Minibinder variants against bacterial peptide deformylase

Target, peptide deformylase: MPEEKILKIETGAENPILRKKCENIRKITPGIKKLIREMVKISLKKGIGLAANQIGKSLRLFVVTLPIGKEYYINTFINPEIIKTAREQIIDKEGCLSLPNFTAGIKRFNDLTLKYLDENERDKNLEASGLLARVIQHEMDHLNGILICDKQI

Starting binder: QRFADLSPEEAAARRARIQALLDRLFEAYLEWLDRGHEPEPDNRLDGIVFKMEGSSVTFAELLDFFQGQM

Modelled complex:
Amino acid sequence: MPEEKILKIETGAENPILRKKCENIRKITPGIKKLIREMVKISLKKGIGLAANQIGKSLRLFVVTLPIGKEYYINTFINPEIIKTAREQIIDKEGCLSLPNFTAGIKRFNDLTLKYLDENERDKNLEASGLLARVIQHEMDHLNGILICDKQI
Amino acid sequence: QRFADLSPEEAAARRARIQALLDRLFEAYLEWLDRGHEPEPDNRLDGIVFKMEGSSVTFAELLDFFQGQM
Repeated sequence: MPEEKILKIETGAENPILRKKCENIRKITPGIKKLIREMVKISLKKGIGLAANQIGKSLRLFVVTLPIGKEYYINTFINPEIIKTAREQIIDKEGCLSLPNFTAGIKRFNDLTLKYLDENERDKNLEASGLLARVIQHEMDHLNGILICDKQI
Repeated sequence: QRFADLSPEEAAARRARIQALLDRLFEAYLEWLDRGHEPEPDNRLDGIVFKMEGSSVTFAELLDFFQGQM
């Protein structure tokens, strides 16, 4: 089967699916775990992060698939919450799978602390900086119906 | 050399090498899931880290290829 028929990314600044505030996941079911696997596959093939609402699921869930040095980082973030940011902000270029052919300079906090659940319902706490912190803030915005076209400098 | 500056033939070759790497990473991820999520060595970021040593694809090539797509 062609890849585009299996995997469909929601696009457009006016798409209501992308503008709706996503809901917390109450239970991590086998269906949620299957969704996570699908999201990791899409993110690896097309980018460095993906939020669930970008594939039509209004859930507070995103994945990161990010090269760091000589390694590839993969993680899943369920019911994520930024609990701390540093004051320093950096402007850098961002694109979005849901806004084809669009890139913009976006100001983000360089450091943050994120609280989240992993796919085994364990409470996790991550201190992130640099590009990882930028990707996390981008995906968090998706879960709140915010797109980079709203924050373009 | 940036992906956007490559000839069609060079771009196709780089895309193929990147795709092969990403396919291997996804298979490794699925195997990790089957093993019950045992931590990888040097897991510094609270997630899964896969080593790319021996790959014909570099970190800079990957970041440039994705153009910050998130």

The binder's first helix lies along target R37 to L44, and its strand pairs with target Y72 and I74. Its second helix covers target P67, and its tail reaches target I48, G95 and H138. All structures and binding outcomes here are computer predictions, not measurements. Each mutant is made from and compared with the template, the best design so far, which is initially the starting binder.

1. L22→H + Q67→M lowers computed binding. In the first helix, H22 keeps leucine's contacts with target L44 and Y72 and adds hydrogen bonds to both, while M67 loses a glancing contact with target G95. The new bonds may not repay the cost of burying a polar ring, though neither mutation is tested alone.

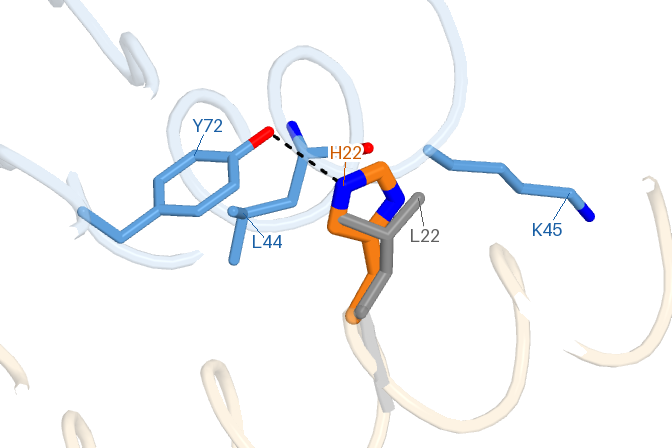
L22→H, with the old side chain in gray, the new in orange, and target L44, K45 and Y72 in blue. These views use one predicted model apiece and draw its polar contacts as dashes; a bond that most other predictions lack is treated as absent in the text.

2. Y29→I sends computed binding sharply down. The tyrosine spans target R37, V40 and I74 from the first helix, whereas isoleucine reaches only I74, and binder F26 also loses target V40. The large ring probably ties the target's helix and strand into one packing surface, and a new salt bridge from binder D34 to target R37 does not compensate.

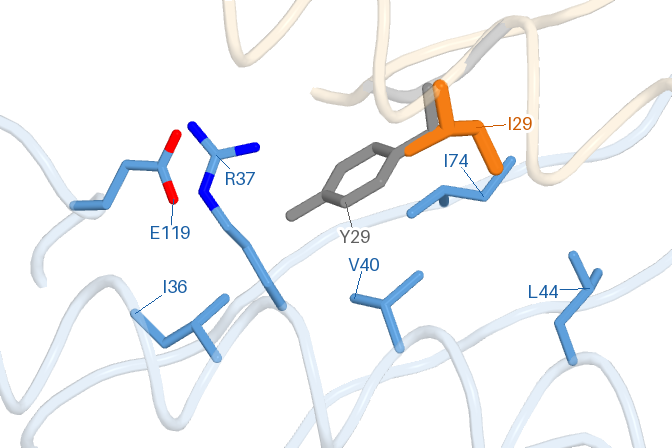
Y29→I beside target R37, V40 and I74.

3. With L22→F + F26→I, computed binding goes down. F22 trades target Y72 for K45, and I26 gives up target V40 and L44, touching only K41 and K45. This shift from hydrophobic partners toward flexible lysines plausibly loosens the first helix's fit.

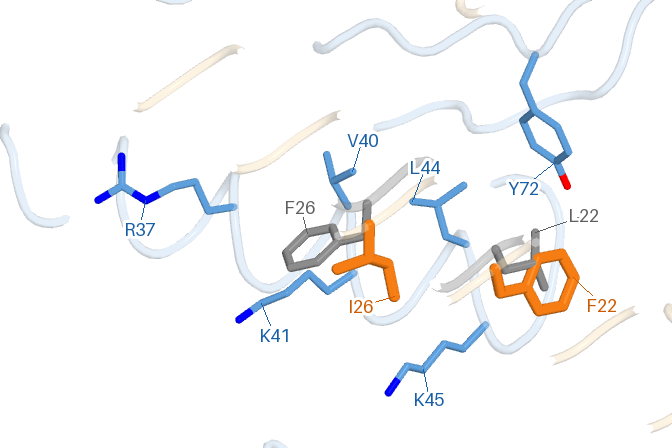
L22→F + F26→I among target V40, K41, L44, K45 and Y72.

4. F59→R raises computed binding, and this mutant becomes the template. Phenylalanine rests on target P67, I68 and G69 from the second helix. Arginine stays against P67 and I68 and hydrogen-bonds to the P67 backbone. The benefit could come from removing a bulky ring beside this loop, and need not depend on the new bond.

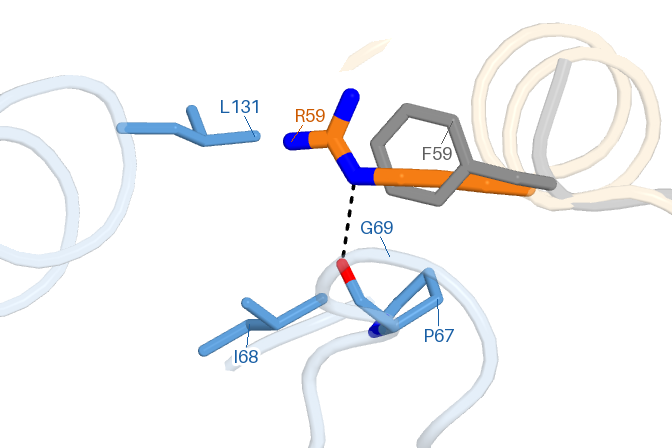
F59→R near target P67, I68 and G69.

5. F26→Y leaves computed binding about level. The ring still sits on target V40, K41 and L44, and the added hydroxyl bonds to the target's R37 backbone, perhaps merely replacing a bond to water. The template keeps F26.

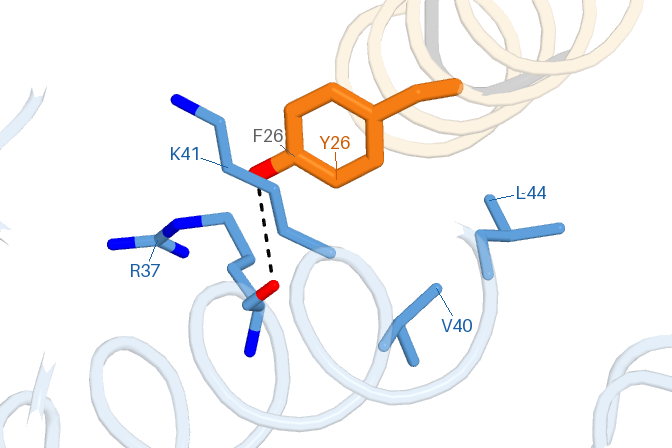
F26→Y with target R37, V40, K41 and L44.

6. L25→V + I48→F takes computed binding up, and both mutations enter the template. V25 adds target L44 to its contact with Y72. On the binder's strand, F48 keeps the backbone pairing with target I74 and lays its ring against that residue, taking over from binder F50. Better hydrophobic packing is a likely cause, but the credit cannot be divided.

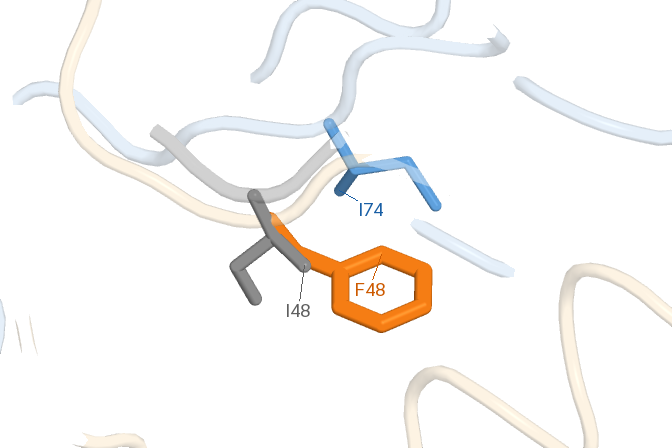
I48→F next to target I74.

7. After F48→N + F66→W, computed binding falls. N48 retains the backbone pairing but no longer packs against target I74, and binder L45 loses target L126 and L132. W66 extends the second helix's coverage to target L44 and K45. The lost hydrophobic packing may outweigh that gain, or tryptophan may itself fit poorly.

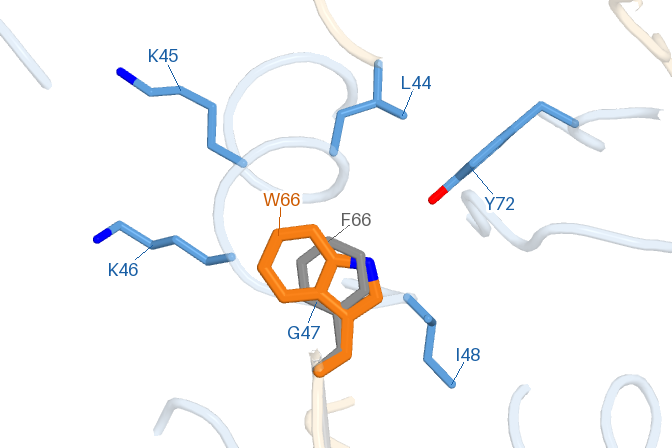
F66→W alongside target L44, K45, K46, G47 and I48.

8. F3→L + F26→Y makes little difference to computed binding, so neither is kept. Binder position 3 has no lasting contact with the target in either form. Y26 again preserves the ring's packing and bonds to the target's R37 backbone without evident benefit.

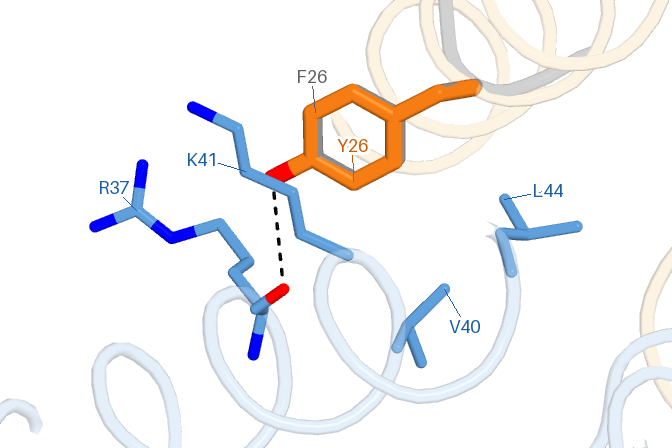
F26→Y beside target R37, V40, K41 and L44.

9. With D34→Y, computed binding holds steady and the template stands. Neither side chain at this first-helix position engages the target persistently, which probably explains why exchanging a charge for a ring matters so little.

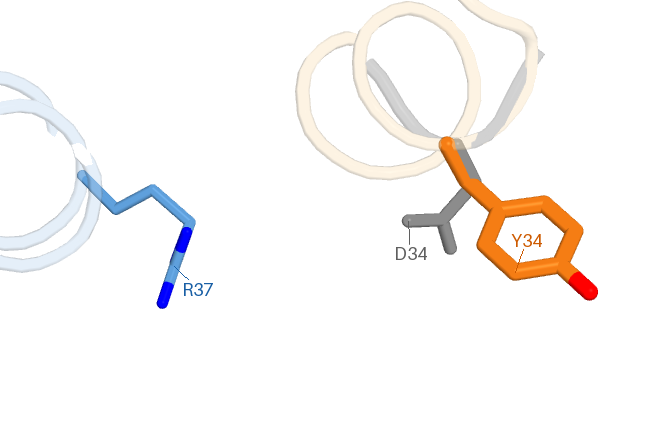
D34→Y shown with target R37.

10. L33→V + Q69→E leaves computed binding essentially unchanged and is not carried forward. The shorter V33 no longer reaches target R37. In the tail, E69 keeps its backbone bond to target I48 and hydrogen-bonds to the backbone of target C96 and L97. The effects may cancel, or both may be small.

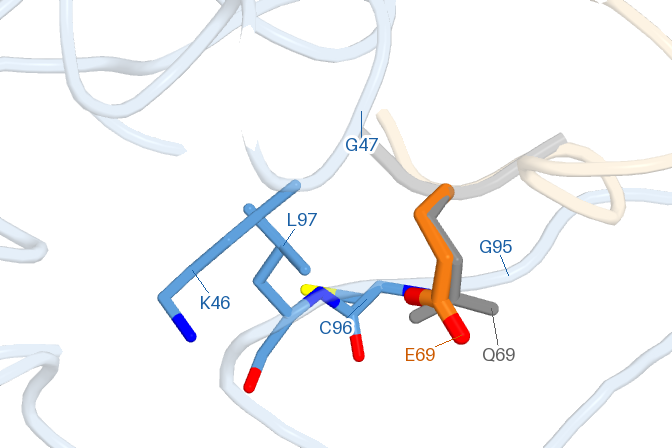
Q69→E near target G95, C96 and L97.

11. E53→D + L62→F brings computed binding down. D53 loses only a marginal contact with target K70. F62 meets target P67 and Y72 as leucine does, but binder V25 loses target L44, and binder R59 loses target I68 and G69. The larger ring may push its neighbors away from the surface.

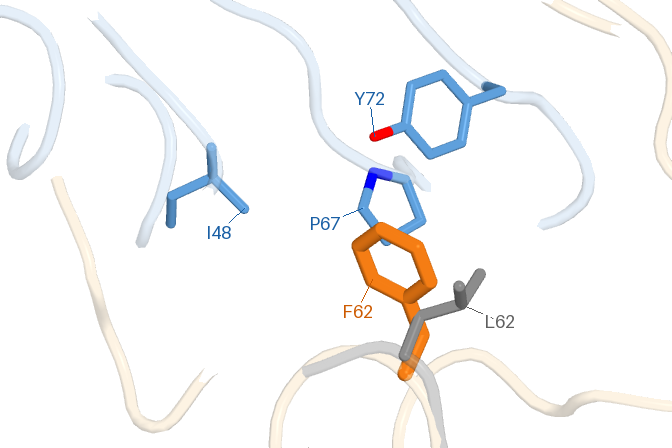
L62→F among target I48, P67 and Y72.

12. For F26→I + L62→Q, computed binding drops. I26 holds target K41 and L44 but misses V40, while Q62 puts a polar amide against target P67 and Y72. Either change could weaken the hydrophobic packing, and a new salt bridge between binder E40 and target R122 does not make up the difference.

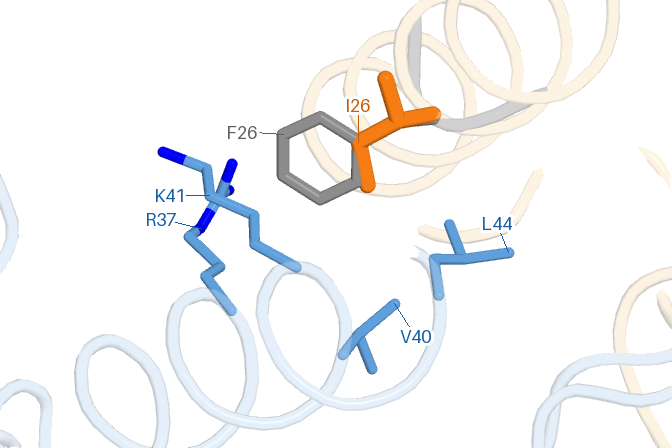
F26→I with target V40, K41 and L44.

13. F48→W + L62→F reduces computed binding. Both positions keep their target partners, I74 for W48 and P67 and Y72 for F62, so their own contacts do not explain the result. As in mutant 11, binder R59 loses target G69, which casts suspicion on the shared L62→F without isolating it.

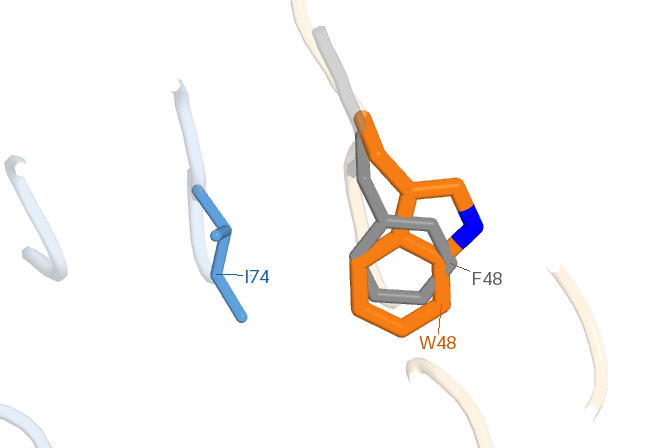
F48→W beside target I74.

14. With F3→L + H37→G, computed binding goes up, and the template takes both. L3 stays off the interface. Glycine gives up histidine's packing on target E119 and its bond to target N120. Instead, the binder's G36 backbone bonds to N120, and binder E38 forms a salt bridge with target R122. Since F3→L shows no benefit in mutant 8, a more flexible loop is the likelier cause.

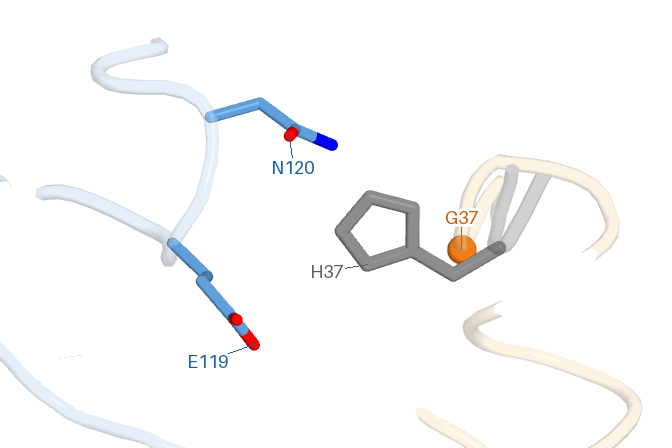
H37→G near target E119 and N120.

15. F50→W keeps computed binding about where it is, and the template retains F50. Either residue pairs with target Y72 through its backbone, an interaction that a larger ring would not be expected to improve.

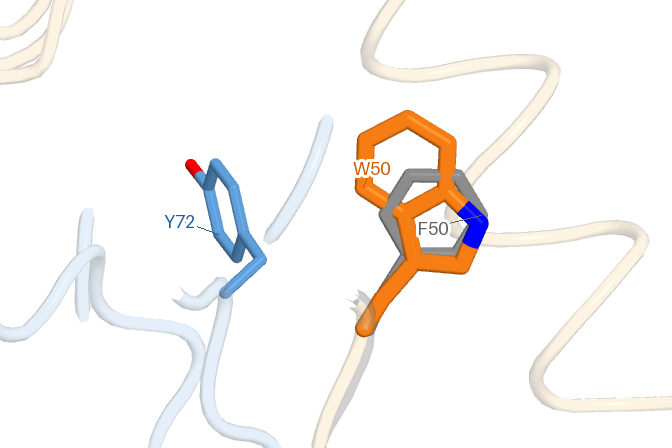
F50→W next to target Y72.

16. R44→D + R59→A barely moves computed binding, and neither is adopted. Binder position 44 only grazes target L126 with either charge. A59 still touches target P67 but loses the hydrogen bond and the contacts with I68 and G69. This suggests that mutant 4 owes more to losing phenylalanine than to gaining arginine, although R44→D could mask a cost.

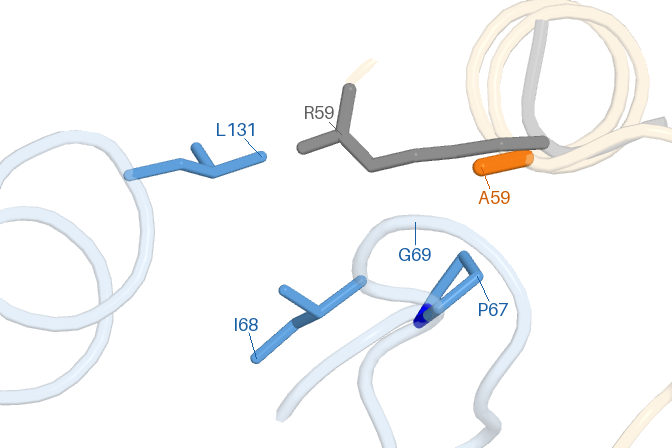
R59→A with target P67, I68 and G69.

17. Under L22→Y + L63→K, computed binding falls steeply. Y22 keeps target L44 and Y72 and adds K45. K63 abandons leucine's packing on target P67 and L131, and binder R59 loses its hydrogen bond to P67. A charged side chain probably suits this hydrophobic patch poorly, though the bulk of Y22 may contribute.

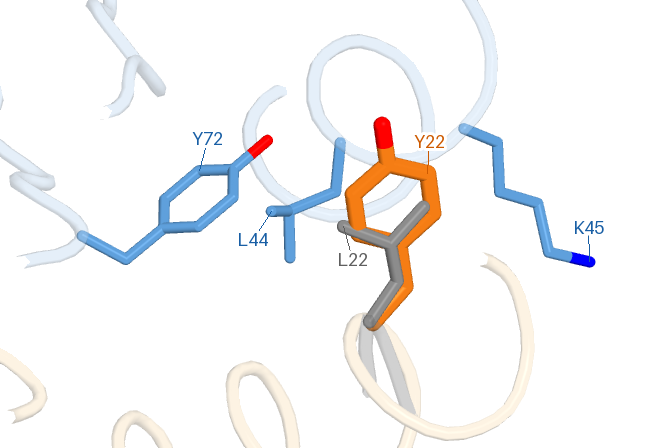
L22→Y beside target L44, K45 and Y72.

The best design is mutant 14, which carries F3→L + L25→V + H37→G + I48→F + F59→R and has computed binding far above that of the start.

Final binder: QRLADLSPEEAAARRARIQALLDRVFEAYLEWLDRGGEPEPDNRLDGFVFKMEGSSVTRAELLDFFQGQM

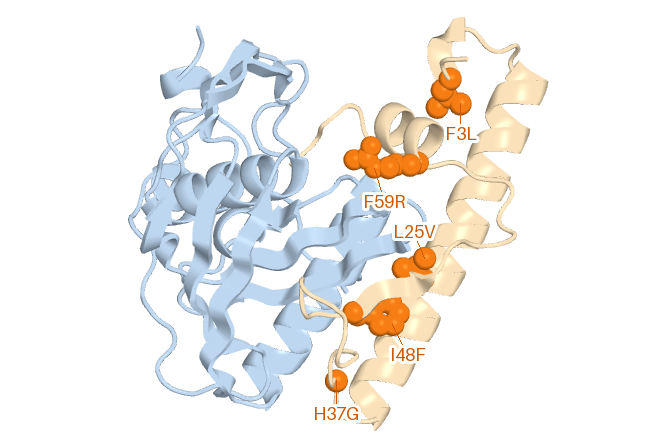
The final complex, with the target in pale blue, the binder in pale orange and side chains that differ from the start as orange spheres.

Against this target, the predictions favor hydrophobic packing around a paired strand. On the binder's first helix, they favor Y29 over target V40 and I74, and phenylalanine or tyrosine at 26 over target V40, K41 and L44. Binder V25 and F48 are favored as a pair. Leucine remains the preferred choice at binder 22, 62 and 63, covering target L44, Y72, P67 and L131, although that evidence comes from double mutants.

Backbone bonds from binder 48, 50, 52 and the tail anchor the modelled interface, with binder M70 lodged against target I48, V135 and H138. At the edges, glycine appears to suit binder 37, and arginine is preferred to phenylalanine at 59, where alanine also seems tolerated. The predictions argue against isoleucine at binder 29 and, less directly, against isoleucine at 26, asparagine at 48, lysine at 63, and polar or aromatic replacements at 22 and 62. Extra hydrogen bonds alone are no reliable route to higher computed binding.